# Editing an antibody Fv against an archaeal Lrp/AsnC regulator

Our target is an Lrp/AsnC family transcriptional regulator from Candidatus Bathyarchaeota archaeon.

Here is its sequence: MVHAFILVKSAPGKDKAVEGEVSKVKGVKETHPVTGPYDLVAIVEVSELKEIGNLVREKIRVIDGVIETLTLICVSC

And here is our starting Fv, numbered sequentially along each chain: VH: QVQLVESGGGVVQPGRSLRLSCAASGFTFSDYYMHWVRQAPGKGLEWVALIQLLSGRAYYSDSVKGRFTISRDNSKNTLYLQLKSLRPDDTAVYYCVGEPADIDSPLEYHWGQGTLVTVSS VL: DIQMTQSPSSLSASIGDRVTITCRASRHINDNLNWYQHKPGRAPKLLIYEASNLQAGVPSRFSGSGSGTDFTFTISSLQPEDFATYYCQQDKALPLAFGGGTKVDIK

Predicted structure:
Amino acid sequence: MVHAFILVKSAPGKDKAVEGEVSKVKGVKETHPVTGPYDLVAIVEVSELKEIGNLVREKIRVIDGVIETLTLICVSC
Amino acid sequence: QVQLVESGGGVVQPGRSLRLSCAASGFTFSDYYMHWVRQAPGKGLEWVALIQLLSGRAYYSDSVKGRFTISRDNSKNTLYLQLKSLRPDDTAVYYCVGEPADIDSPLEYHWGQGTLVTVSS
Amino acid sequence: DIQMTQSPSSLSASIGDRVTITCRASRHINDNLNWYQHKPGRAPKLLIYEASNLQAGVPSRFSGSGSGTDFTFTISSLQPEDFATYYCQQDKALPLAFGGGTKVDIK
């Protein structure tokens, strides 16, 4: 299993809606609102590394209100 | 062999509290998002709450937010719903529902048989 | 929040009839729509997931179609065991939402 943390930045006024959609993306185990330059952290677990890229591009970045994502691959989980 | 069994329902007066439990077996409980769904008499299904896997982060419908608390104990394979400040319109059958979180698992929601909560004078 | 509008609220049909039920989502939900059958005193049963995929063990007379905002559930030839209430449910976003249900009664 590959573990990753996807940092998500939301457009103004979209934080709750983005969290609600990201929380339903298959492979996302948990979501947490955070402080700092990003608004949400998604904890992701998938079978293969390439599935992270597909999940981010095809499932997260397409969500209305997502401005930016940053993918952090866990090297020791 | 997958089984979800709700308990803790009963008849209570408005303003009182109840705690519902759901015992899970036949699957890896900690790999499932857990939900409560209810059905009032003569009405449709209404989603109530969800609890996630790791931190126990919870989400609620507006109709119960601030009054109900969902929780889970993965070591006991048990889901809970604490119902506070009960109103007559909380009268319903409450179902425990499991949703697989693993991307490789078949999409299959597991449902319990429900427990009845009646809130009346 | 996403609202689900299901129609009709009830219908009467005979064994052998084709039954069609529709759901409309208040915004685009891709194919994130499930269909359930619910009989009194029983747990709801998932029939169709991701708009059109038949759950294992569900008879092929049940089908689903649609994407985006408009979805259709069909029973091709109604059987005695199909008299029940049917619900659509979106799982695109929290909070989850069900349609109001369609009660299918014997004519």

Every structure and binding outcome you will meet is computed, not measured.

## Round 1

We begin with VH E99D and A101V. E99 forms a salt bridge with target K24, while A101 just grazes target G27.

By prediction, this variant should bind far more tightly than the start, and it becomes the current lead. D99 keeps the bridge, and V101 gains a backbone-to-backbone hydrogen bond with G27. Valine favors extended backbones and may steady the loop, though we cannot separate the two edits.

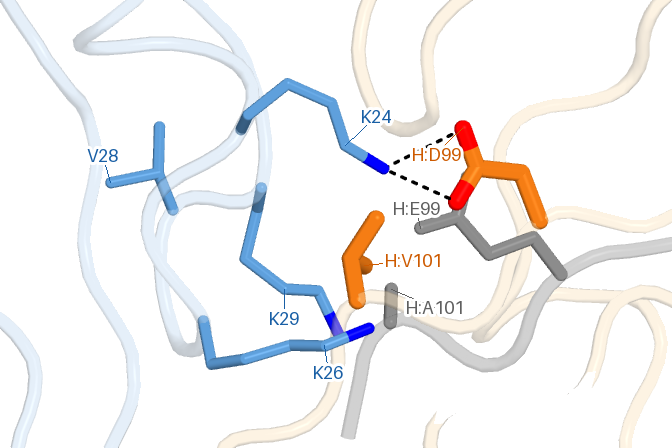
VH A101V and E99D near target K24, K26, V28 and K29, with old side chains gray, new ones orange and target residues blue. Throughout, dashed lines are the polar contacts of just the one model drawn; a bond that most other predictions lack is treated as absent in the text.

## Round 2

Next come VH R57Y, V101I, I103M and L107F. R57 pairs with target E19 and lies against E30, H32 and P33. V101 bonds to target G27, I103 meets V46 and E51, and L107 brushes K26.

With these edits, the binder is predicted to bind far less avidly. No reliable pose emerges; losing arginine's charge is one possible cause.

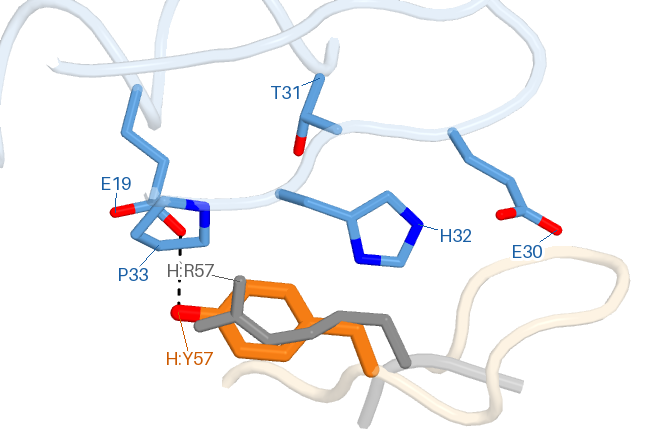
VH R57Y with target E19, E30, H32 and P33.

## Round 3

Now take VH Y33V and L107E with VL K92W and A93Y. Y33 hydrogen-bonds to the target backbone at S23 and V28, and L107 skims target K26. K92 pairs with target E21, while A93 rests against G20 and E21.

Following these edits, the binder is predicted to bind much more weakly. Its placement is uncertain, but two new aromatic side chains might crowd the target helix.

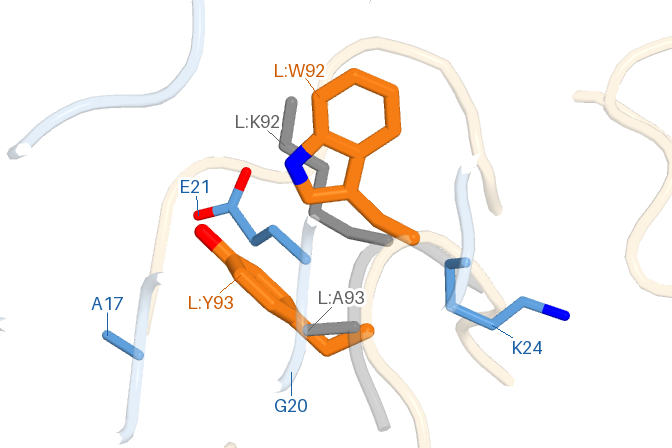
VL K92W and A93Y, overlaid on the earlier pose, near target G20, E21 and K24.

## Round 4

Consider VH L53R and Y109F. L53 touches target K29 and bonds to its backbone; Y109 hydrogen-bonds to target K24.

The variant's predicted affinity decreases sharply. We have no dependable structure, but arginine could repel K29, and phenylalanine lacks the hydroxyl to engage K24.

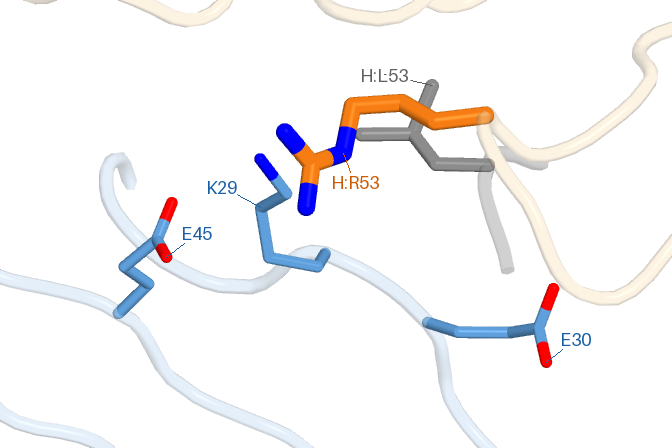
VH L53R, overlaid on the earlier pose, near target K29, E30 and E45.

## Round 5

Here we have VH G56A and Y109S. The G56 backbone hydrogen-bonds to target E30, and Y109 reaches target K24.

In silico, affinity declines steeply relative to the current lead. A56 only skims target E30 and H32, and S109 makes no lasting contact. Serine is probably too short, and the CDR-H2 turn may need glycine's flexibility.

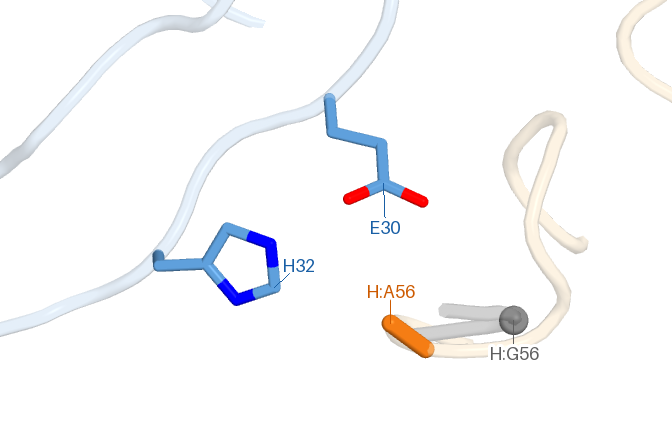
VH G56A with target E30 and H32.

## Round 6

This round pairs VH G56D with VL A93L. The glycine bonds to target E30, and the alanine sits against target G20 and E21.

As modelled, the variant should bind far less tightly than the current lead. Without a trustworthy pose, we can only suspect that aspartate repels E30 or that leucine is too bulky.

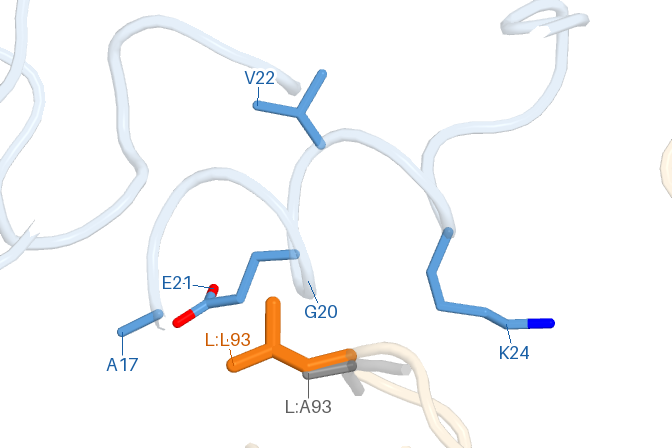
VL A93L, overlaid on the earlier pose, near target G20, E21 and K24.

## Round 7

Now we try VH Y33R, L54Q, S55F and I103L. Y33 contacts target S23, V28 and K29, and L54 covers target K29, E30 and I43. S55 bonds to target E30, and I103 meets V46 and E51.

With these edits, binding is expected to be far less avid. Q54 retains only a backbone bond to E30, F55 leans on target H32, and L103 shifts to target K26 and G27. R33 lands near target K24, so repulsion plausibly contributes.

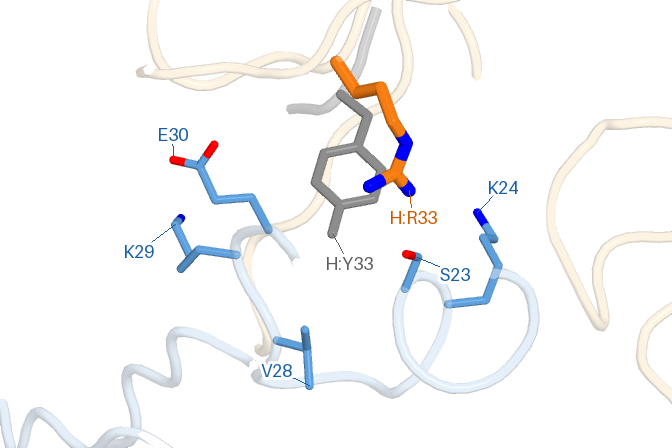
VH Y33R with target S23, K24, V28 and K29.

## Round 8

Next are VH Y33F, D99E and I103L, plus VL N32D. Y33 bonds to the target backbone, D99 pairs with target K24, and I103 meets target V46 and E51. N32 has no regular partner.

Following these edits, the binder is predicted to bind more strongly, and becomes the current lead. F33 lies against target K29, E99 keeps the bridge, L103 touches target K26 and E51, and D32 remains unengaged. The hydroxyl at VH 33 appears dispensable, but these contacts do not explain the gain.

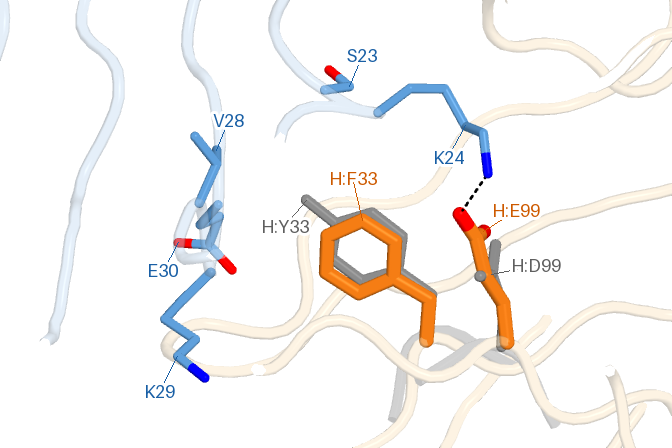
VH Y33F and D99E with target S23, K24, V28 and K29.

## Round 9

What about VH S55Q and R57I? Both old residues hydrogen-bond to target E30, and R57 also engages target E19, T31, H32 and P33.

Predicted affinity decreases greatly. Q55 keeps a backbone bond to E30, but I57 touches only H32. Isoleucine offers neither arginine's reach nor its charge, so the lost E19 bridge is a likely cost.

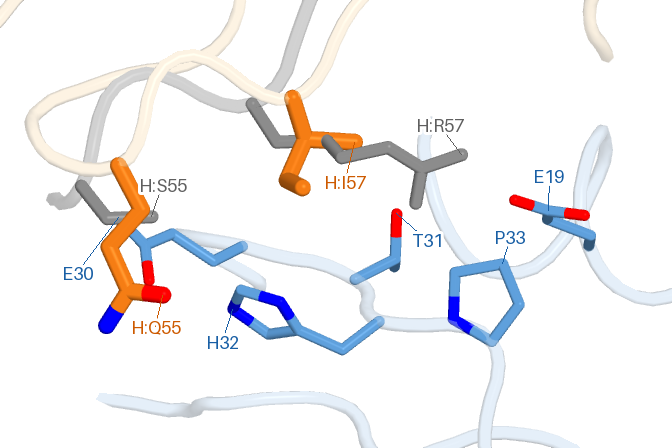
VH R57I and S55Q with target E19, E30 and H32.

## Round 10

We turn to VH E99Q and VL A93R. E99 pairs with target K24, and A93 nestles against target G20 and E21.

In silico, affinity falls far below the current lead's. The binding geometry is unresolved. Neutral glutamine cannot form a salt bridge, and arginine may not fit in alanine's space.

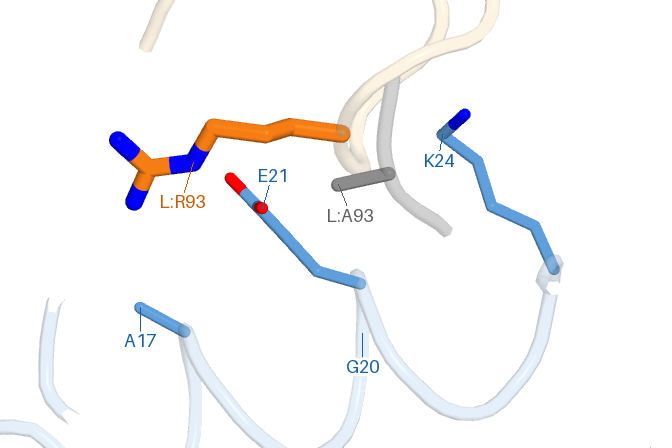
VL A93R with target G20, E21 and K24.

## Round 11

Take VH R57F and Y59Q. Both old residues engage target E19 and T31, with R57 also spanning E30, H32 and P33.

This variant is predicted to bind much less tightly than the current lead. F57 hardly reaches T31, and Q59 hardly reaches E19. Again, a loosened hold on E19 seems costly.

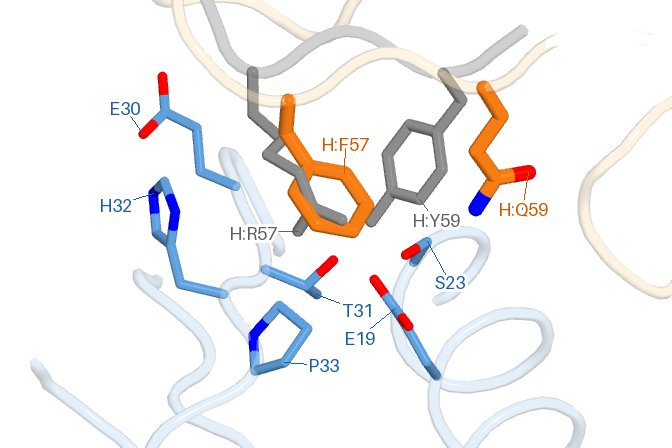
VH R57F and Y59Q with target E19, E30, T31 and H32.

## Round 12

Now come VH L54F and P106G. L54 rests on target K29, E30 and I43, while P106 grazes target K26.

With this pair, the binder is expected to bind less avidly. F54 keeps only E30, G106 has no stable contact, and VH L53, G56 and R57 lose backbone bonds to the target. Perhaps the rigid ring nudges CDR-H2 off the strand.

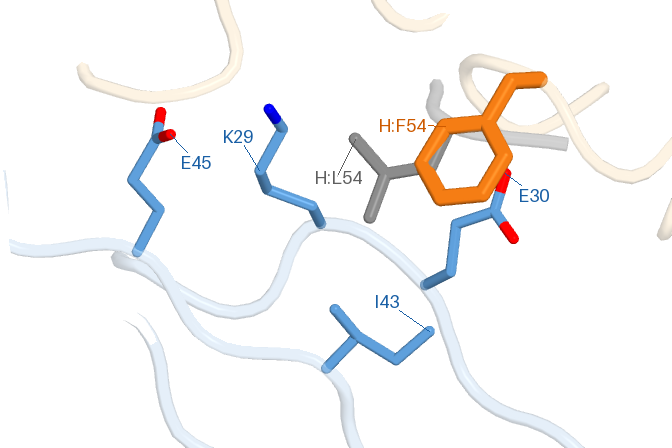
VH L54F with target K29, E30, I43 and E45.

## Round 13

Here are VH Q52Y, S55K, G56F and Y59H. Q52 hydrogen-bonds to target T31, S55 and G56 to target E30, and Y59 to target E19 and T31.

Following these edits, modelled binding is far weaker. No convincing pose appears; three larger side chains could disrupt this close-fitting polar network.

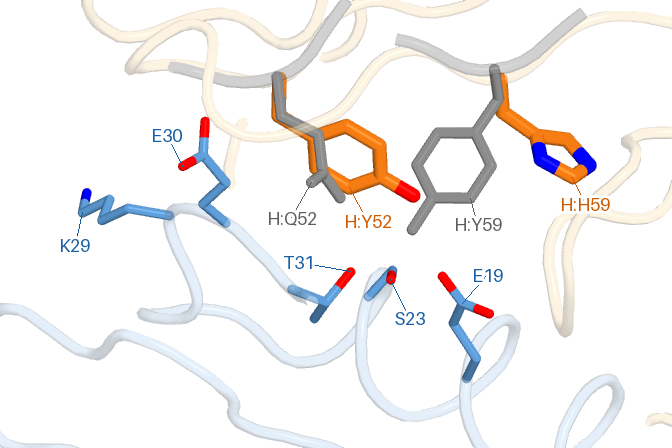
VH Q52Y and Y59H, overlaid on the earlier pose, near target E19, E30 and T31.

## Round 14

This time we have VH L54Q and VL D91E. L54 covers target K29, E30 and I43, and D91 pairs with target K24.

Computed affinity decreases sharply. E91 preserves its bridge, but Q54 scarcely meets E30, and VH S55 and G56 lose bonds to it. That suggests the trouble lies in CDR-H2.

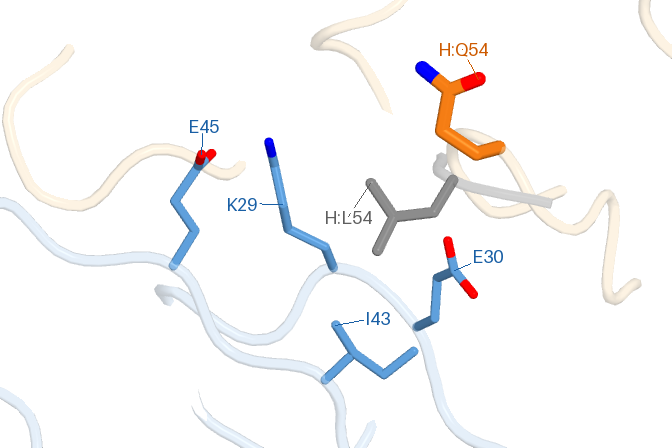
VH L54Q with target K29, E30, I43 and E45.

## Round 15

Consider VH L54P and D102Y. Besides its side-chain contacts, L54 bonds through its backbone to target E30; D102 pairs with target K29.

In silico, affinity declines relative to the current lead. Y102 trades its bridge for a hydrogen bond to target E45, while P54 merely brushes E30. Proline lacks a backbone NH and may distort the turn, since VH S55 and G56 also lose their E30 bonds.

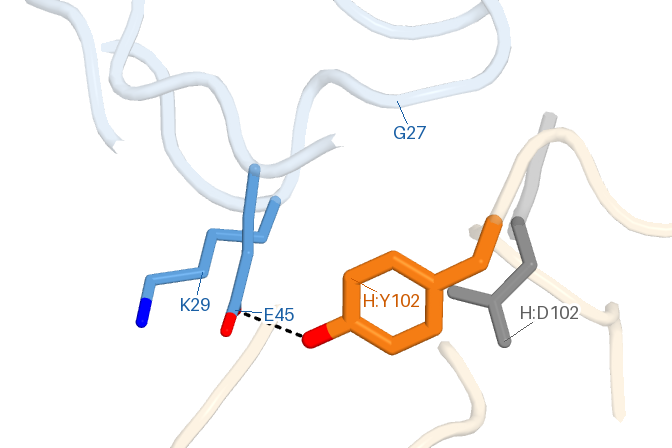
VH D102Y with target G27, K29 and E45.

## Round 16

Now take VH L54R and P100N. L54 lies across target K29, E30 and I43, and the P100 backbone bonds to target K26.

As modelled, this variant should bind more tightly than the current lead, and replaces it. R54 forms salt bridges with target E30 and E45, while N100 only skims K26. The paired charges plausibly outweigh lost CDR-H2 backbone bonds, which glutamine, phenylalanine and proline could not offset this way. Still, neither edit is tested alone.

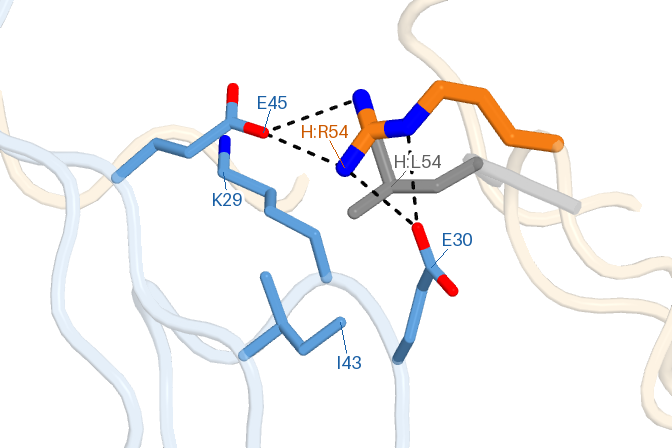
VH L54R with target K29, E30, I43 and E45.

## What this target wants

Round 16 gives our best design, predicted to bind far better than the start. It carries VH Y33F, L54R, P100N, A101V and I103L, plus VL N32D.

Here is its sequence: VH: QVQLVESGGGVVQPGRSLRLSCAASGFTFSDYFMHWVRQAPGKGLEWVALIQLRSGRAYYSDSVKGRFTISRDNSKNTLYLQLKSLRPDDTAVYYCVGENVDLDSPLEYHWGQGTLVTVSS VL: DIQMTQSPSSLSASIGDRVTITCRASRHINDDLNWYQHKPGRAPKLLIYEASNLQAGVPSRFSGSGSGTDFTFTISSLQPEDFATYYCQQDKALPLAFGGGTKVDIK

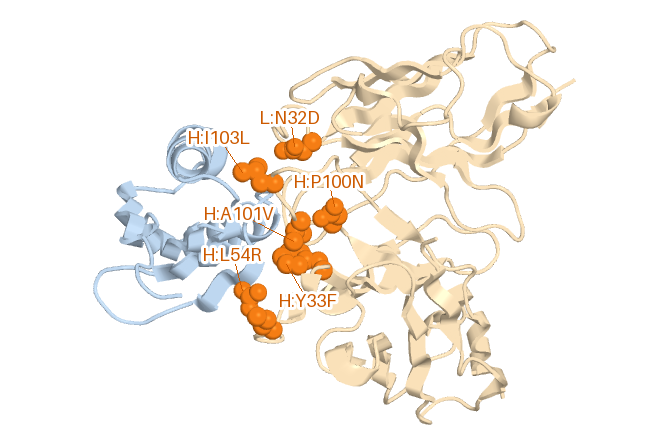
The final complex, with the target pale blue, the binder pale orange and side chains that differ from the start as orange spheres.

Because edits always come in groups, our lessons are inferences. The predictions favor matched charges: arginine at VH 54 for target E30 and E45, arginine at VH 57 for target E19, and either acid at VH 99 for target K24. They also favor keeping the hydrogen bonds of VH Q52, Y59 and Y109, an aromatic ring at VH 33 against target K29, and valine at VH 101 beside target G27.

They disfavor enlarging VH S55, VH G56 or VL A93, placing positive charge at VH 33 or 53 near the target's lysines, and loosening CDR-H2 from the target strand without a compensating interaction.